Shaping a minibinder against D-glycero-beta-D-manno-heptose 1-phosphate adenylyltransferase

The site on D-glycero-beta-D-manno-heptose 1-phosphate adenylyltransferase poses a problem of mixed chemistry. Acidic and basic side chains lie among nonpolar patches and exposed backbone, so a binder must cover greasy surface without leaving polar groups short of both water and partners. Nothing here has been tested at the bench: the structures and the effects on binding all come from computation.

The target sequence is: MKYKKLLSLNDLNQVTRTLKLKSSSNKIVFTNGCFDIIHAGHVQYLEDAKQLGDILIVAVNSDESIQRIKGTSRPIICQEHRISVLNALNMIDYLIMFDTDTPIPIIESIQPDIHVKGGDYTEDELPESTIIREYGGSIKILPLVPDLSTSKIIEKIIKISQ

The starting binder, 87 residues long, is: MESMEEVAKRGLKELVEAIKKGEPYSPEDLKKYEKIAREAIEAAKRELGADAPIVVELEEALRTEKRGAERVFLYLLSYVQNAKSDI

Predicted starting complex, target first:
């Protein structure tokens, strides 16, 4: 079964350019992540991100890219299954998968209006801020749900098994 | 020795401060960034290995691009932050 929201970079560029031509006021929101073992905190984060604009694009790490950045024990959930779950979420308009070590090439190509990161950062601490400001985009930092993380889910499962 | 994250943060801080002053790419600043970027790449080699795809890419960028140092800081920090991210 094809995933209707999953696009190549070329198709995503075409879609975003078409949306901007139809209405220059359309706000494209972008975020990236692994989304390994999707939980309610991910859903809340994505919902909050969507509310910042009109179109939510989510870039998802491939299995290989996760293995490079988090180690060989991750991902717990393979990329096809992570995409399947994300494709079903109402707030996500488009998905793209990436193999690169950072989402920066996608950000440079799409030039989203709003880049969303989760955590407790200032905008100046985010490496992408310089790229985004150059093309006139903005950054929004969303707080994460306390005590809800993939790592904590894994820890709890391990403790239960002991 | 400073980690690749610590060195890259130092480089990004310099760049962000120059942007706030409105003079991010003066010849003097570009020389300063290049020095810091070489340090960051050496740290990345120790932590990730010289053959890591991101290291190979960033060495090339530093040699060939006018703003290669900026790419080093941005990519290394993006890598580290996404590795730590709960998302």

The binder meets the target mainly through its fourth helix and the tail that follows. Each mutant is made from, and compared with, the template, meaning the best design so far.

The first mutant is I54->Y, in the binder's third helix, where isoleucine rests against target D101. It is predicted to be a much worse binder. Tyrosine still touches D101 and hydrogen bonds appear elsewhere, but binder S78 loses contact with target I104. The larger ring may fit poorly and disturb the neighboring helix.

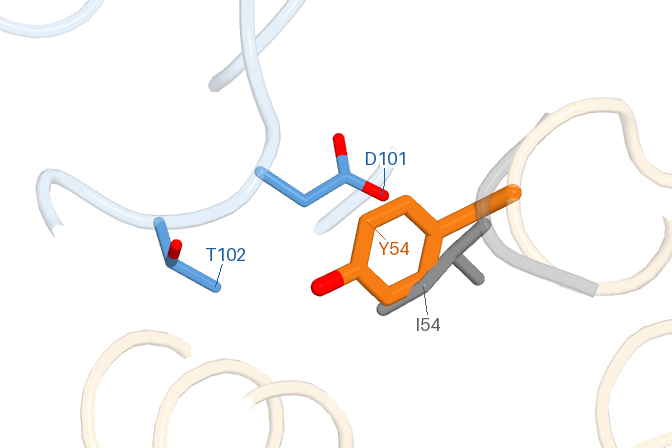
I54->Y beside target D101 and T102, with the old side chain gray, the new one orange and target residues blue. The close-ups each come from a single predicted structure, whose polar contacts are dashed; a bond that most other predictions lack is treated as absent in the text.

I87->E changes the binder's last residue, which lies against target F35, Y45 and L144 and forms backbone hydrogen bonds with C34 and F35. The computed effect on binding is negative. Glutamate makes hydrogen bonds around target C34, F35, H39 and H42 but gives up the packing on F35, Y45 and L144. Polar bonds apparently do not repay the loss of that hydrophobic contact.

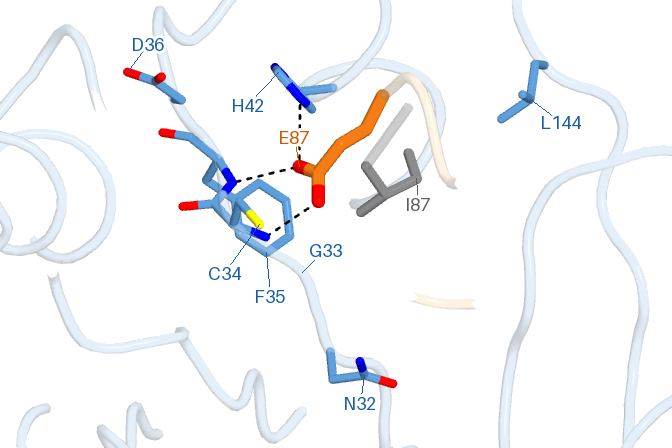
I87->E with target residues including C34, F35, H42 and L144.

L74->K replaces a fourth-helix leucine that sits on target P127 and I131. Predicted binding improves over the template. Lysine keeps both contacts and gains no steady partner, so the contacts do not explain the result. Plausibly its hydrocarbon stem does the packing while its charge suits a region containing target E128 and E134. This mutant becomes the template.

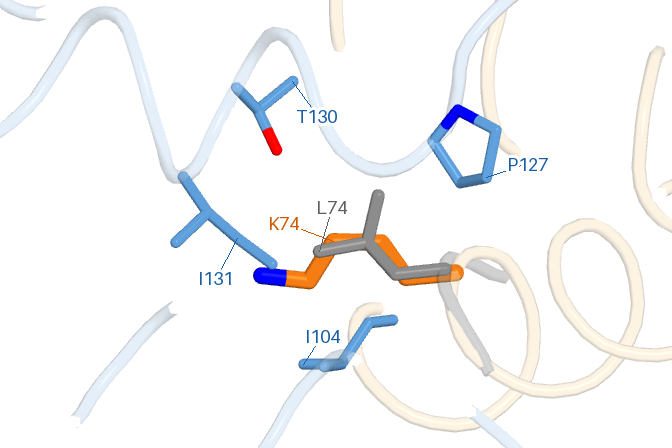
L74->K with target I104, P127, T130 and I131.

Y79->F removes the hydroxyl from a fourth-helix tyrosine that touches target I69 and D101 and hydrogen bonds to the backbone of R68. Introducing it raises the modelled affinity. Phenylalanine packs against R68, I69 and D101, while the bond to R68 disappears, as does one between binder S78 and target E128. The ring seems to be what matters, and the hydroxyl may cost more to strip of water than its bond returns. F79 is carried forward.

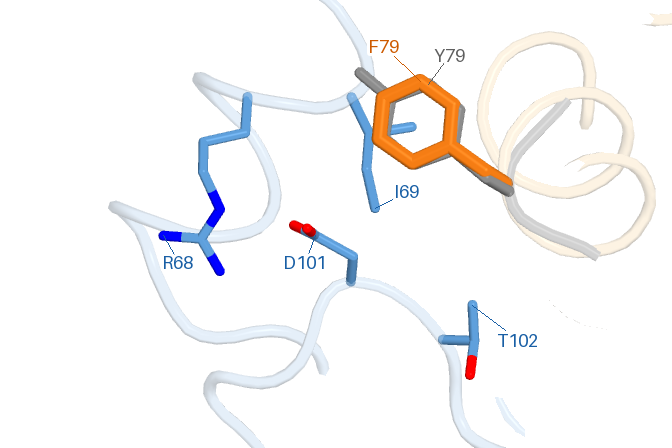
Y79->F with target R68, I69, D101 and T102.

A83->F alters an alanine near the end of the same helix, which touches target I69 and bonds to K70 through its own backbone. This variant is expected to lose a great deal of affinity. The ring keeps those interactions and adds packing on K70, but binder N82 loses its hydrogen bond to target N32, and binder S78 leaves target P127. The bulk probably shifts the helix out of its seat.

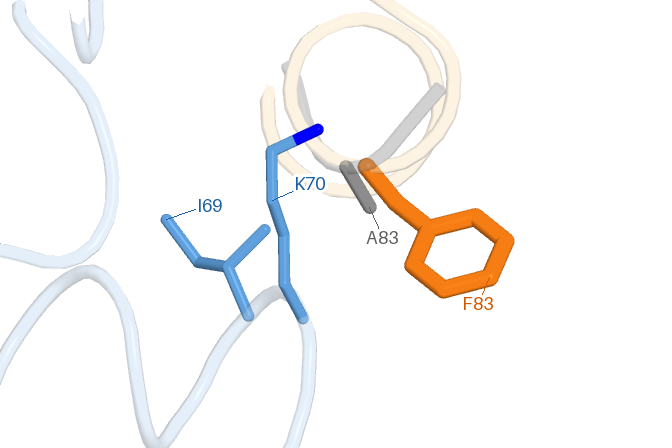
A83->F with target I69 and K70.

I54->T puts a smaller, polar residue at the binder position that packs on target D101. The model marks it as a far worse binder. Threonine hydrogen bonds to D101 in place of packing, and again the N82 bond to target N32 and the S78 contact with target P127 vanish. Taken with the tyrosine result, this suggests that the position needs isoleucine's nonpolar shape.

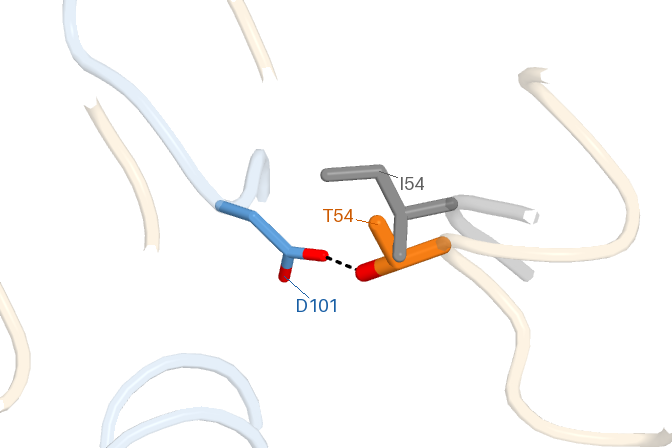
I54->T with target D101.

N82->Q lengthens a fourth-helix side chain that hydrogen bonds to target N32. Its predicted effect on binding is positive. Glutamine bonds instead to target N61 and the backbone of D101, packs on I69, and bonds to K70 through its own backbone. Binder Q81 also picks up target K117. The extra methylene probably lets the amide reach better-placed partners. Q82 joins K74 and F79 in the template.

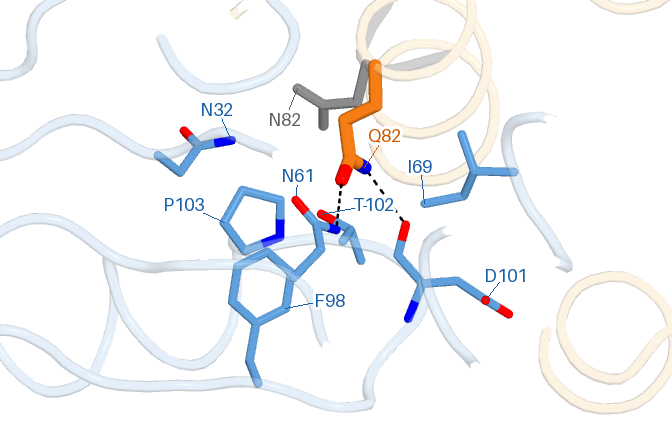
N82->Q with target residues including N32, N61, I69 and D101.

K66->P falls in a binder loop, at a lysine with no lasting target contact. Computed binding holds steady. Proline makes no contact either, and the loop seems to tolerate its rigidity. The template keeps K66.

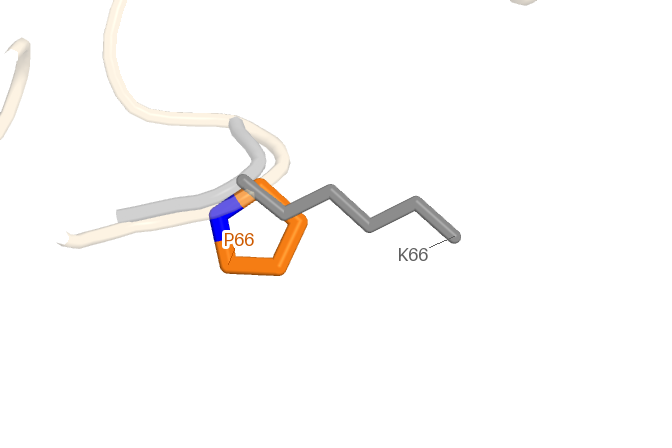
K66->P, with no target residue near enough to draw.

P24->R replaces a proline in another binder loop, also without a steady target partner. Introducing it leaves predicted affinity about where it was. Arginine finds nothing to pair with, presumably because it is too distant, and it is not retained.

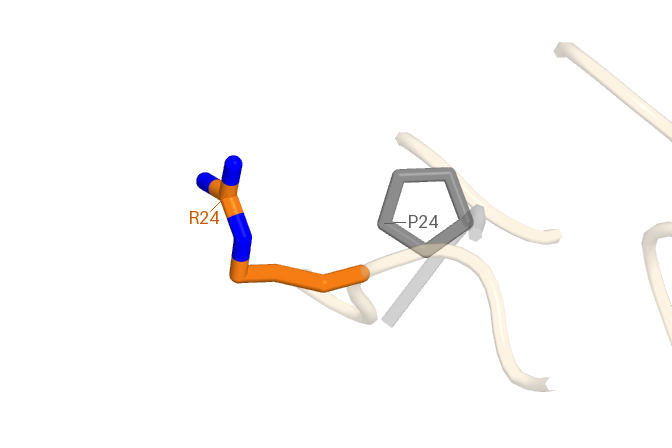
P24->R, with the old binder laid onto the new pose and no target residue near enough to draw.

Y75->L changes a fourth-helix tyrosine that lies across target T102 and I104. The variant is predicted to lose much of its affinity. Leucine touches T102 but no longer I104, and binder E57 comes close to the like-charged target D101. A new hydrogen bond from binder K74 to target T130 does not compensate. A hydrophobic side chain alone seems insufficient without the ring's reach.

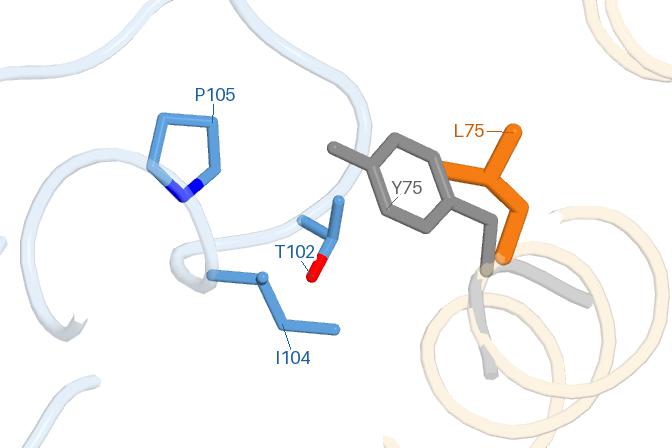
Y75->L with target T102, I104 and P105.

D29->N removes a charge from the binder's second helix, where the aspartate has no regular contact with the target. In the model this is a neutral change. Asparagine also stays clear of the target, which likely explains the indifference, and the template is unchanged.

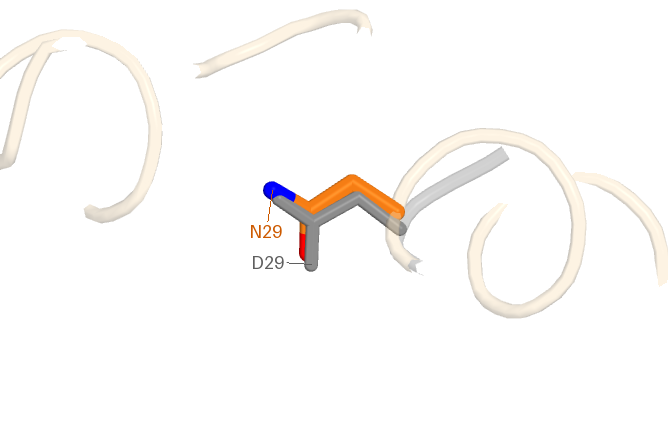
D29->N, with no target residue close enough to show.

K31->E reverses a charge on that helix, again at a residue off the interface. The calculated effect on binding is neutral. Glutamate gains no contact, suggesting that charge matters little this far from the site. K31 stays.

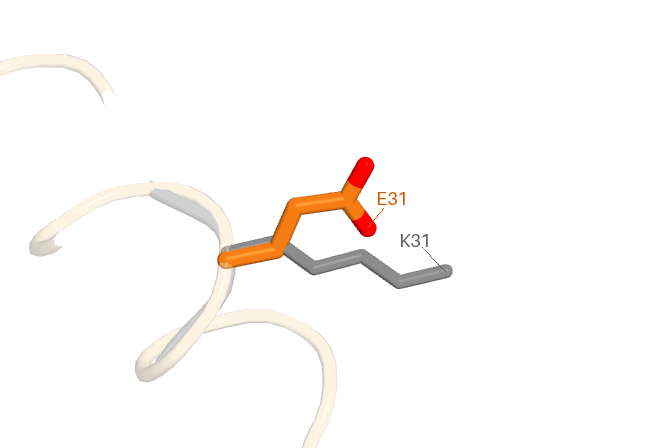
K31->E, with no target residue close enough to show.

V7->L enlarges a first-helix residue that does not engage the target. Predicted binding stays level with the template. Leucine makes no target contact itself, and although binder S78 regains its touch on target P127, that seems to count for little. The substitution is not kept.

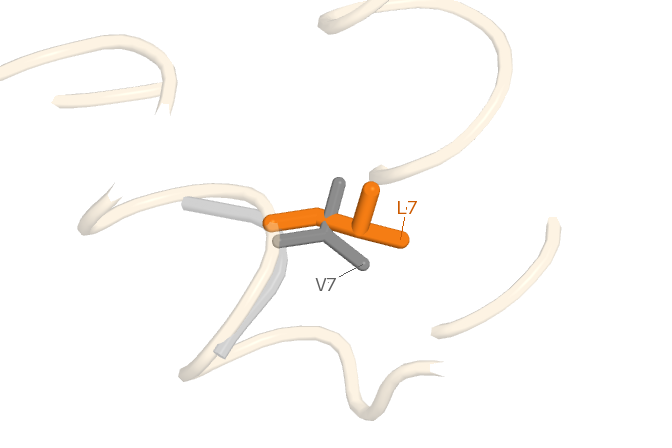
V7->L, with no target residue near enough to draw.

Y75->Q offers a flexible amide in place of the binder ring that covers target T102 and I104. Introducing it sharply lowers the expected affinity. Glutamine only grazes D101 and T102. Binder V16, P53 and I54 lose their packing on target D124, R68 and D101, respectively, and binder E57 again approaches D101. A new salt bridge from binder K9 to target E125 does not rescue it. Both replacements for Y75 lose I104, which suggests that the ring anchors the helix there.

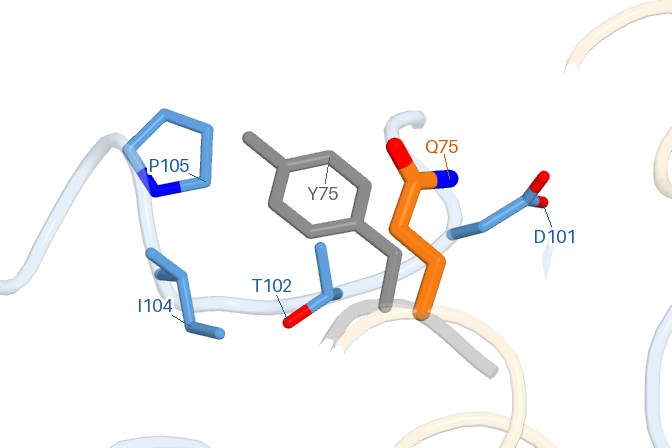
Y75->Q with target D101, T102, I104 and P105.

K74->L restores the original leucine where the binder's lysine lies on target P127 and I131. This variant is predicted to lose affinity. Leucine touches the same residues, while binder V16 slips off target D124. The preference for lysine therefore holds with F79 and Q82 present, and charge remains a plausible, unproven reason. K74 stays.

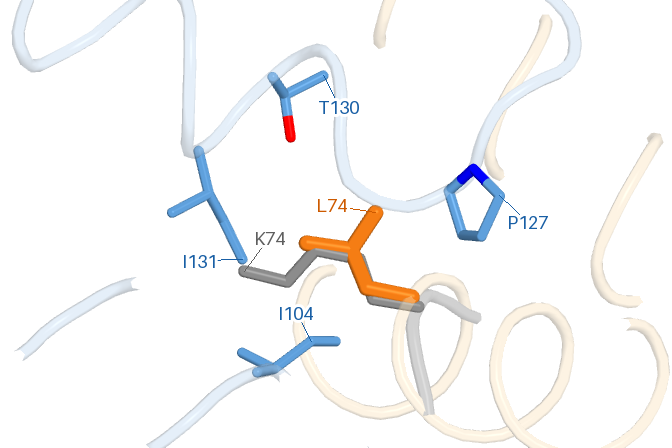
K74->L with target I104, P127, T130 and I131.

D86->N neutralizes a tail aspartate that hydrogen bonds to target H39 and the backbone of T150, packs on S149 and T150, and bonds to H42 through its own backbone. It is predicted to bind about as well as the template. Asparagine keeps only the H42 and S149 interactions, so the charge and the other contacts appear dispensable. The template retains D86.

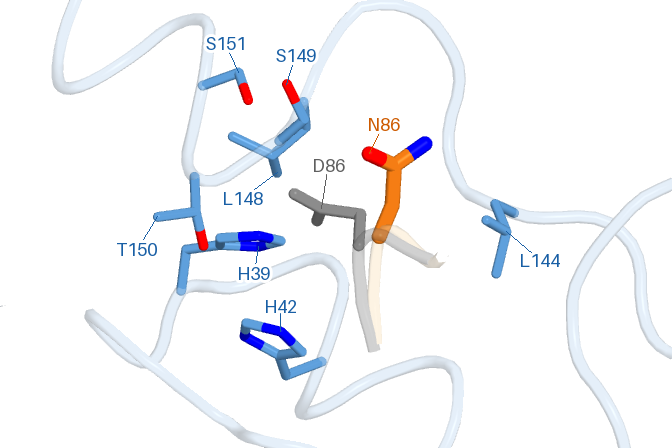
D86->N with target residues including H39, H42, S149 and T150.

I54->T is now made in the template carrying Q82, where binder I54 still packs on target D101. The modelled effect on binding is negative, though less severe than before. Threonine again trades packing for a hydrogen bond to D101, and binder E57 moves near that same carboxylate. Lost packing and charge repulsion may both contribute, and I54 stays.

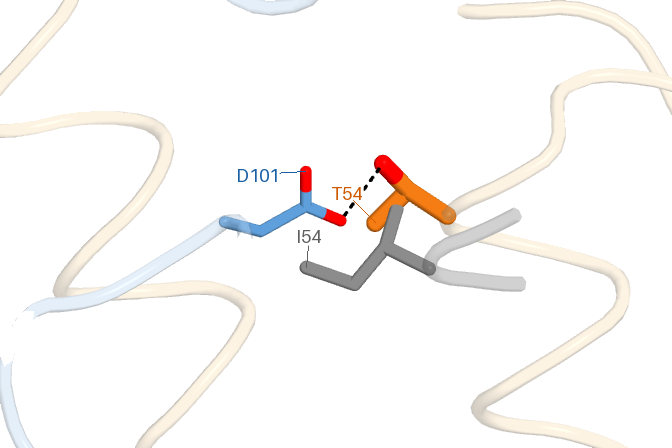
I54->T with target D101.

The best design overall is L74->K/Y79->F/N82->Q. It is predicted to bind far better than the starting design, and its interface is modelled with confidence.

Its sequence is: MESMEEVAKRGLKELVEAIKKGEPYSPEDLKKYEKIAREAIEAAKRELGADAPIVVELEEALRTEKRGAERVFKYLLSFVQQAKSDI

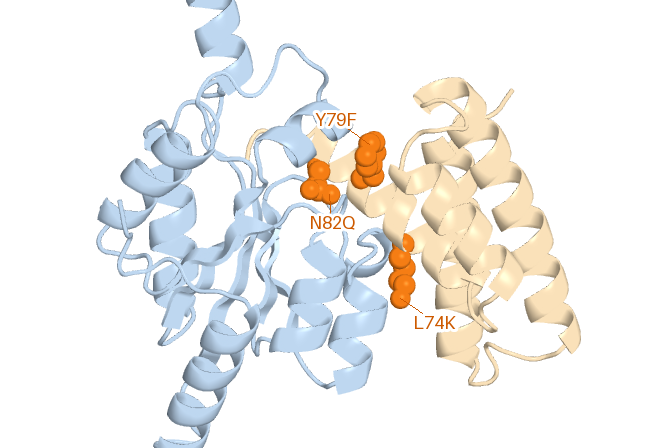
The final complex, with the target pale blue, the binder pale orange and the side chains that differ from the start as orange spheres.

The predictions favor a binder whose fourth helix carries the interface with closely fitted side chains. They favor tyrosine at 75 to span target T102 and I104, phenylalanine at 79 against R68, I69 and D101, and a small residue at 83 beside I69 and K70. Lysine is preferred to leucine at 74, over target P127 and I131, and glutamine to asparagine at 82, where it reaches target N61 and the D101 backbone. Outside that helix, isoleucine suits both 54, against target D101, and 87, against F35, Y45 and L144. Position 86 accepts an acid or an amide, and the substitutions tried away from the interface make little predicted difference.

The computed results argue against bulky rings at 54 and 83, against losing the ring at 75, and against trading nonpolar packing for polar bonds at 54 or 87. On this surface, a new hydrogen bond is favored when the surrounding fit is preserved.